Side-chain swaps in a minibinder against a DUF3263 protein

The site on this DUF3263 domain-containing protein from Nocardiaceae mixes greasy side chains with polar and acidic ones, spread across helices and loops. A binder has to cover nonpolar surface without leaving the polar groups it buries short of partners. All structures and outcomes here come from computational prediction and have not been tested by experiment.

Target sequence: MTPLDSVDPLMAFAVAWEPYGGASAADVFVEFGLHMVEYRRRLAEQLRSPSTEHLEPALRERLLNYSTRPPLRSRRIGE

Starting minibinder, 74 residues: STLREQVERILREFAGFYGAYKRVRAAAGGRDTPGVIGFRSDTLEVMRVLIGRFRANGLMELVREFERLVEEVQ

The predicted pose of the binder on its target:
Amino acid sequence: MTPLDSVDPLMAFAVAWEPYGGASAADVFVEFGLHMVEYRRRLAEQLRSPSTEHLEPALRERLLNYSTRPPLRSRRIGE
Amino acid sequence: STLREQVERILREFAGFYGAYKRVRAAAGGRDTPGVIGFRSDTLEVMRVLIGRFRANGLMELVREFERLVEEVQ
Repeated sequence: MTPLDSVDPLMAFAVAWEPYGGASAADVFVEFGLHMVEYRRRLAEQLRSPSTEHLEPALRERLLNYSTRPPLRSRRIGE
Repeated sequence: STLREQVERILREFAGFYGAYKRVRAAAGGRDTPGVIGFRSDTLEVMRVLIGRFRANGLMELVREFERLVEEVQ
């Protein structure tokens, strides 16, 4: 048995989507049934915990920035 | 492999997601606050993705129902 058999699915998902600019609202819903605000809140919470201290520092910083970014206000470009 | 079970789960989860959106909209009292605008945009994105999945699986009654819902939310 390895300690990583119970890797947090939310963190694994966030890491997988990071190279593509982060998961979209639809991706988050399909995977977790969550709206984006709650997903980002949980992600930020996890990133502050000791359980994520193993992440490569630049990756962790990019995920923190993603998780604390305010919602976009514009609809003109579908973003 | 049960398409029916997957669809039932998706619809149950969507009902909760959409309910949360409606509560945020109601709390804003008809105002288009930044939170409402963002949540509405996310809700539309989710519905459009689900329409694509339903269409790919031949679930055309769900496609039509969700297309009507998109029109109501826009």

Each mutant is made from the best design so far, called the parent sequence, and its swaps carry forward only if it improves on that parent. Residues belong to the binder unless marked as the target's.

V46N replaces a valine in helix 2, whose contacts are unknown because the starting design cannot be placed reliably on the target. With the parent sequence as the baseline, the swap lowers predicted affinity. The mutant has no dependable placement either, so contacts cannot explain the result.

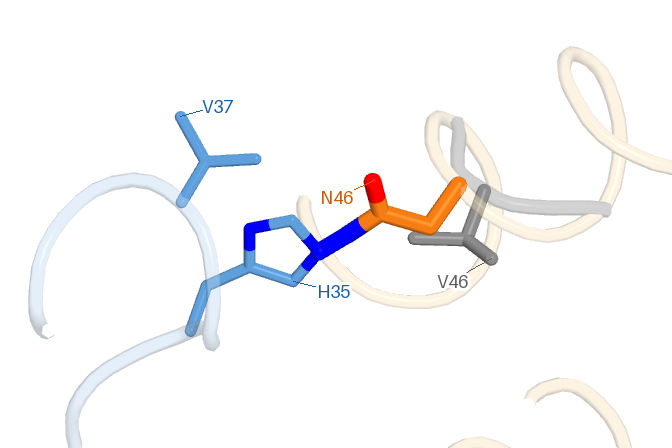
V46N near target H35 and V37, with the old binder laid onto the new pose, the old side chain gray, the new one orange and target residues blue. Throughout, dashed lines are the polar contacts of just the one model drawn; only those that persist from model to model count as bonds in the text.

F39Y adds a hydroxyl to a helix 2 ring whose partners are likewise unknown. Modelled binding strength is far higher than for the parent sequence, and the swap is kept. The binder now takes a defined position, with Y39 against target H35 and V37. Tyrosine plausibly suits this half-polar patch by offering a ring with a polar tip.

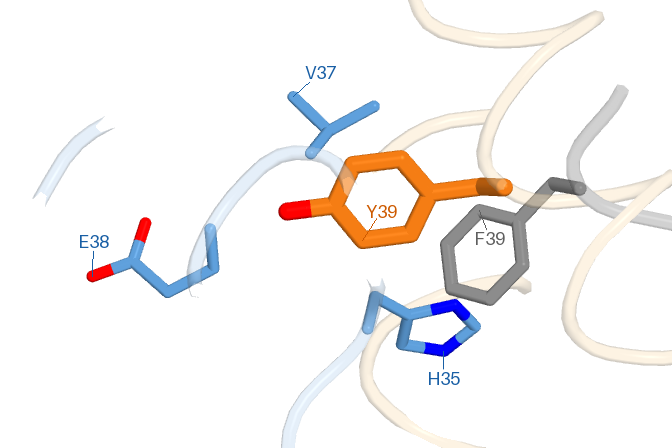
F39Y with target H35, V37 and E38.

T43N changes a helix 2 threonine that only grazes target H35. The change decreases the binder's computed affinity. N43 grazes the same histidine, and E45 gains a hydrogen bond to target S24, so the contacts offer no clear cause. Asparagine's poor fit to helices may contribute.

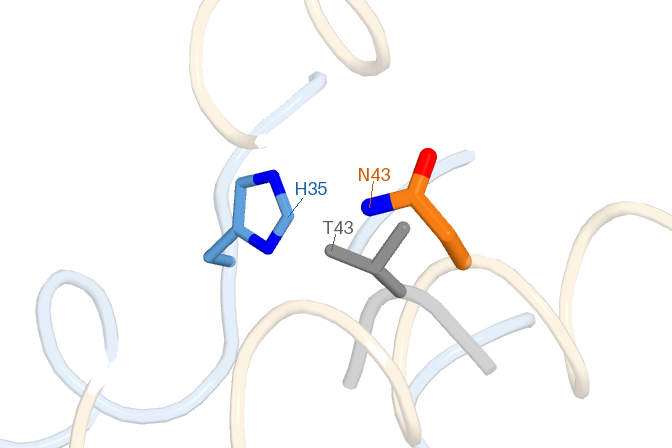
T43N beside target H35.

V73A trims a helix 3 residue that has no lasting contact with the target. One would expect this mutant to bind more tightly, and it becomes the parent sequence. A73 also stays clear of the target, while D42 stops resting against target H35. Any benefit is probably indirect, perhaps through alanine's preference for helices.

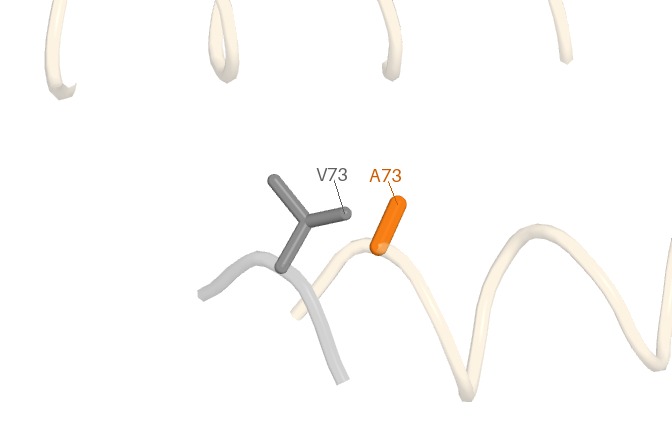
V73A, with no target residue close enough to draw.

E13V, F14Y and D42N come together. In helix 1, E13 and F14 lie against target F29; in helix 2, D42 touches target A25 and M36 and hydrogen-bonds to target H35 and the backbone of target M36. Under these swaps, predicted affinity moves sharply downward. The mutant has no reliable placement. Disturbed packing or the lost aspartate charge could be responsible, but no swap can be singled out.

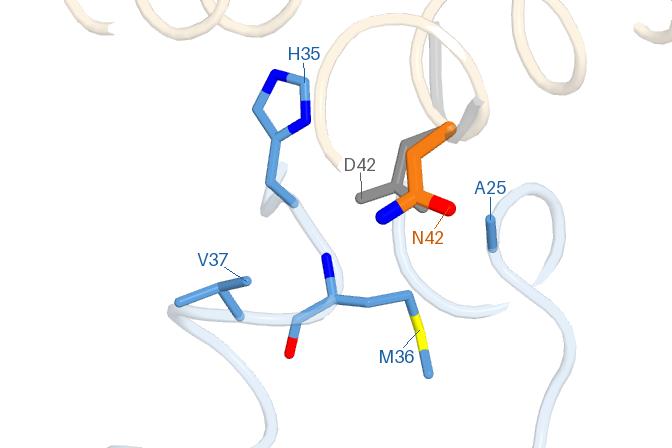
D42N with target A25, H35, M36 and V37, the mutant laid onto the earlier design's pose.

Y21Q replaces a helix 1 tyrosine that just brushes target H35. In predicted binding, this makes the binder far inferior to the parent sequence. Q21 still brushes the histidine, but E45 loses its hydrogen bond to the backbone of target A26, while I37 meets target R73 and D42 meets target H35. These scattered shifts suggest that the ring helps set how the helices sit.

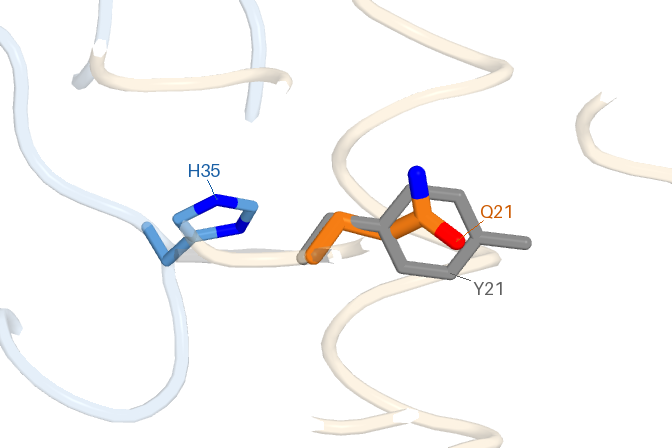
Y21Q beside target H35.

F17T removes a helix 1 ring that nestles against target F29, L34 and H35, at a residue whose backbone also hydrogen-bonds to that histidine. Relative to the parent sequence, the swap greatly lowers computed affinity. No trustworthy pose remains. A small, branched threonine probably cannot span the surface that phenylalanine covers.

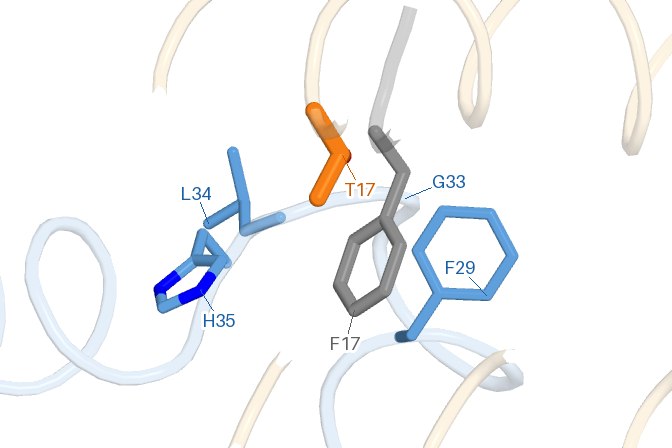
F17T with target F29, G33, L34 and H35.

E45L alters a helix 2 glutamate that lies across target A25 and A26 and hydrogen-bonds to the latter's backbone. Predicted binding strength is lower than for the parent sequence. Leucine only skims both alanines, and its side chain cannot form the bond, which suggests that this spot rewards a polar tip.

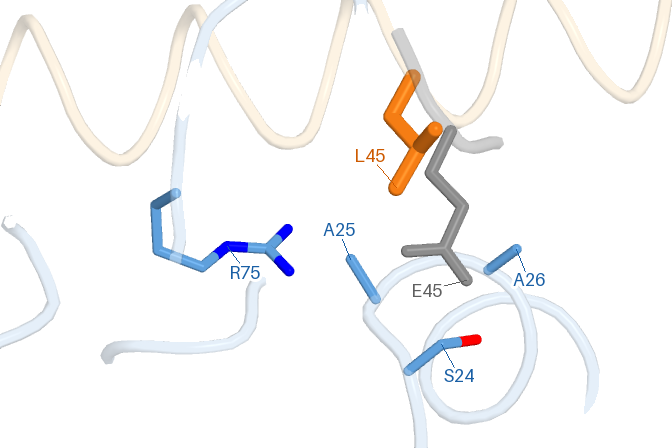
E45L with target S24, A25, A26 and R75.

F17Y, T43E and V46A jointly alter the ring against target F29, L34 and H35, the threonine near target H35, and a valine resting on target F29. One would expect this mutant to bind far more weakly than the parent sequence. Its position on the target becomes uncertain. A crowded hydroxyl, an added charge or a gap left by the valine could each be the cause.

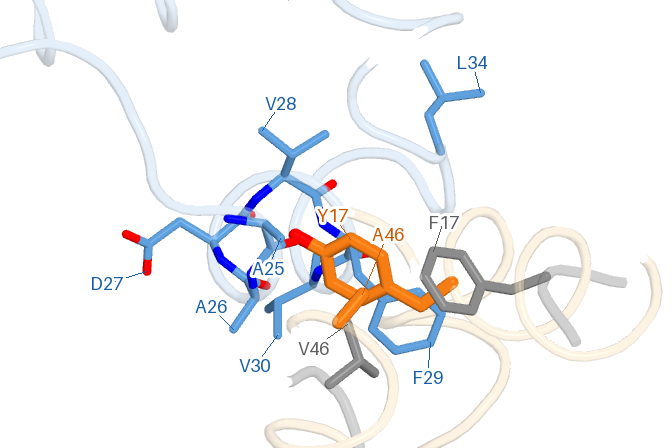
F17Y and V46A near target A26, F29, V30 and L34, the mutant laid onto the earlier design's pose.

E13K, P34D and A73V change the glutamate on target F29, a helix 2 proline grazing target P71, and the alanine outside the interface. Under these swaps, modelled affinity hardly moves, so none is kept. K13 retains target F29 and hydrogen-bonds to the backbone of target V30 and E31, while D34 and V73 make no persistent contact. Elsewhere, D42 shifts partners, T43 gains a hydrogen bond to target H35, and F17 and E45 lose theirs. Gains and losses may cancel.

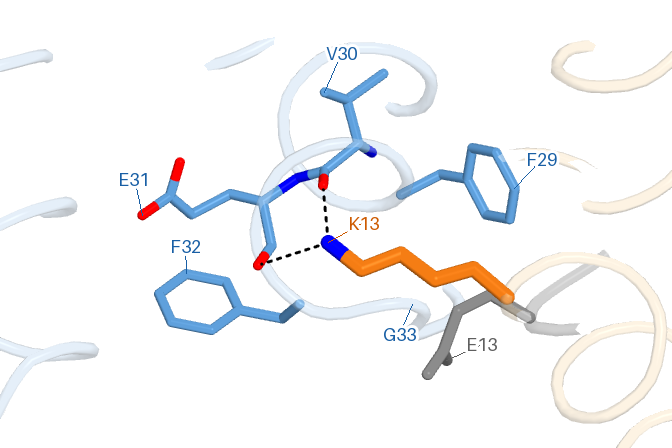
E13K with target F29, V30, E31, F32 and G33.

E45W puts a bulky ring in place of the glutamate that covers target A25 and A26 and bonds to the backbone there. In computed binding, the mutant is far inferior to the parent sequence. W45 holds only target A25. Like leucine, it gives up the hydrogen bond, and its bulk may account for the larger penalty.

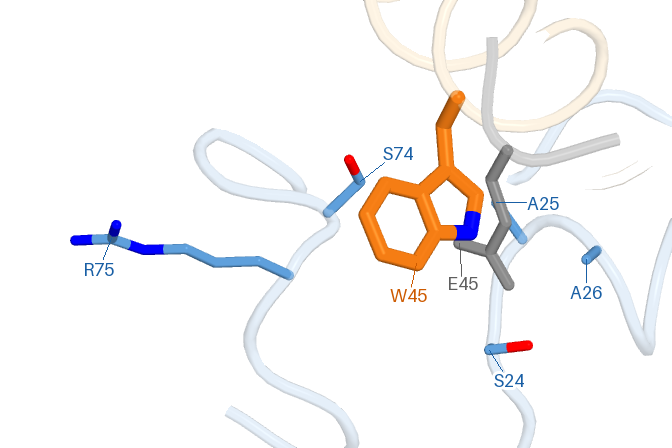
E45W with target S24, A25, A26, S74 and R75.

Y39F takes the hydroxyl off the tyrosine lying against target H35 and V37. Against the parent sequence, it lowers predicted affinity steeply. F39 keeps only the histidine, F17 loses its backbone hydrogen bond, and D42 lets go of target M36, although R53 settles onto target V30. The hydroxyl shows no hydrogen bond to the target itself, so it may act by seating the ring and its neighbors.

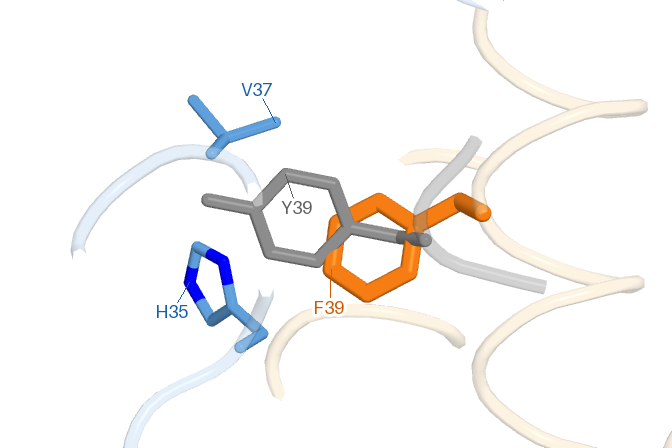
Y39F with target H35 and V37.

E13K, G35L and G38A change the glutamate on target F29 and two helix 2 glycines, of which G35 has no regular partner and G38 skims target P71. Modelled binding strength is higher than for the parent sequence, and all three carry forward. K13 keeps target F29 and bonds to the backbone of target V30, L35 leans on target V37, and A38 lightly touches target V37 and P71. The new bond, added packing and a stiffer helix could all help, but their shares cannot be separated.

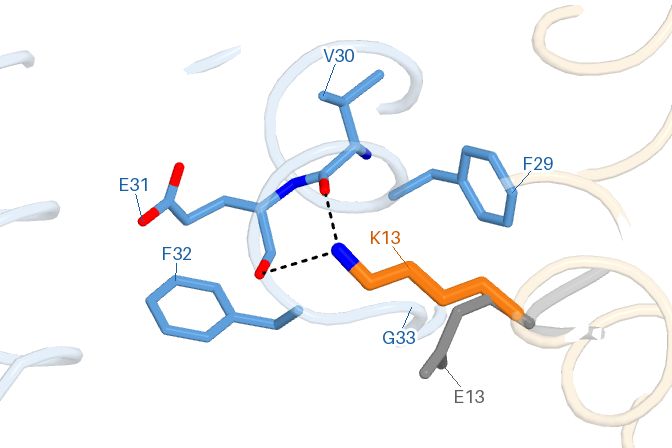
E13K beside target F29, V30, E31, F32 and G33.

R53F replaces a helix 2 arginine in glancing contact with target V30. The change does not appreciably alter predicted affinity. F53 finds no stable partner on the target, so the position probably lies at the fringe of the interface.

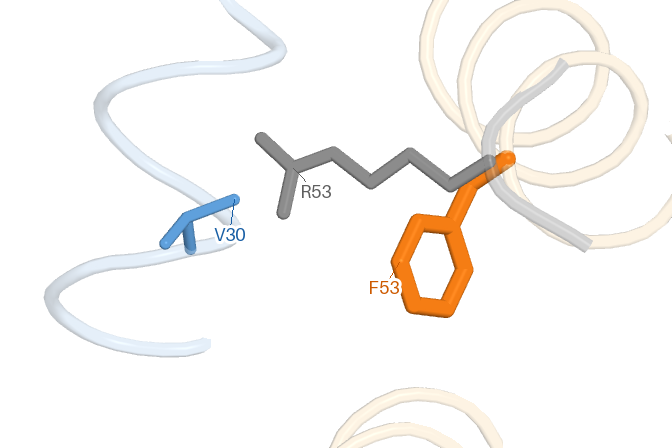
R53F near target V30.

G16P, R23A and P34E change two helix 1 residues without lasting target contacts and the proline, which now grazes target L72. One would expect this mutant to bind about as tightly as the parent sequence. P16 and A23 remain unengaged, E34 and I37 rest on target L72, and L50 loses its packing against target F29. The new loop contacts may simply offset that loss.

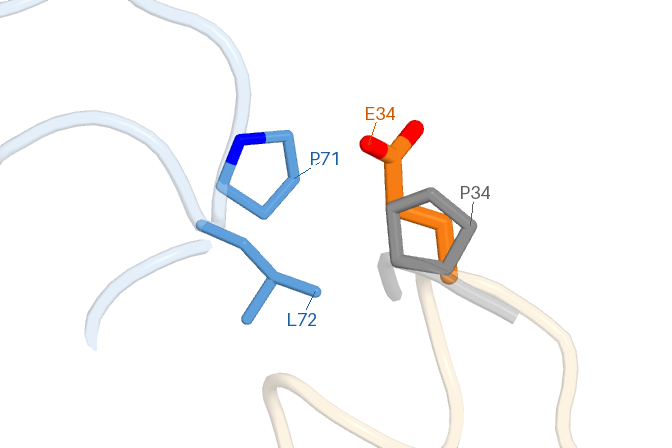
P34E with target P71 and L72.

R53I puts a branched hydrocarbon in place of the arginine that brushes target V30. Under this swap, computed affinity stays about where it was. Isoleucine, like phenylalanine, makes no sustained contact, again suggesting that this position contributes little.

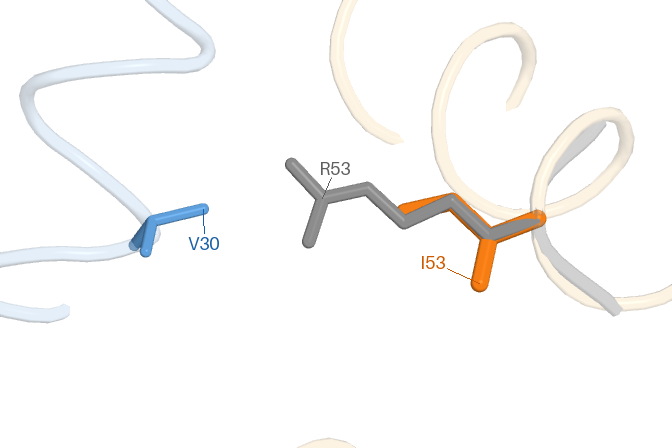
R53I near target V30.

L50V shortens a helix 2 leucine that sits against target F29. In predicted binding, the mutant is on par with the parent sequence. Valine only just reaches the ring, so close packing from this position appears dispensable.

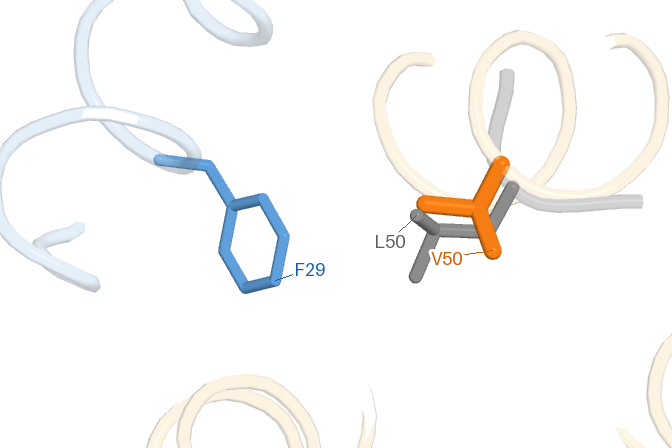
L50V beside target F29.

P34D, this time alone, replaces the proline that grazes target L72. The swap keeps modelled affinity near that of the parent sequence. D34 forms a salt bridge with target R73, but a charge pair at the rim may gain little over leaving both groups in water.

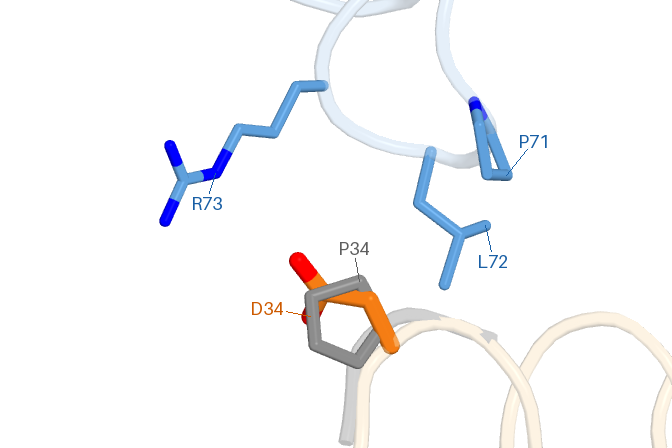
P34D with target P71, L72 and R73.

The best design overall carries E13K, G35L, G38A, F39Y and V73A. It is predicted to bind far better than the start, with a confidently modelled interface.

Final sequence: STLREQVERILRKFAGFYGAYKRVRAAAGGRDTPLVIAYRSDTLEVMRVLIGRFRANGLMELVREFERLVEEAQ

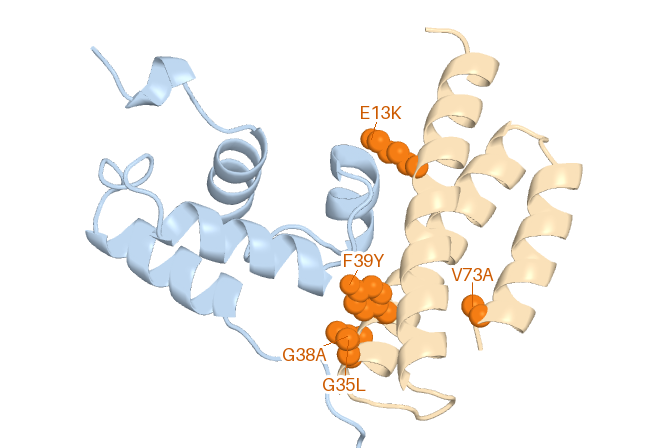
The final complex, with the target pale blue, the binder pale orange and side chains that differ from the start as orange spheres.

The predictions favor a binder that uses helices 1 and 2 to surround target F29 and cover the stretch from target L34 to V37. Phenylalanine suits position 17, where it spans target F29, L34 and H35, and tyrosine is strongly preferred to phenylalanine at 39. Y21 also matters despite its light contact. K13, F14, V46 and L50 complete the packing around target F29, while L35 covers target V37 and V49 covers target A26. Lysine at 13, leucine at 35 and alanine at 38 are supported only as a group, and alanine at 73 appears to help from outside the interface.

The favored polar contacts go to the target's backbone: K13 to target V30, D42 to target M36 and E45 to target A26, though only E45 is tested alone. The predictions argue against leucine or tryptophan at 45, losing the rings at 17 or 21, dropping the hydroxyl at 39, and asparagine at 43 or 46. Positions 34, 50 and 53 tolerate the swaps tried but show no predicted gain from them.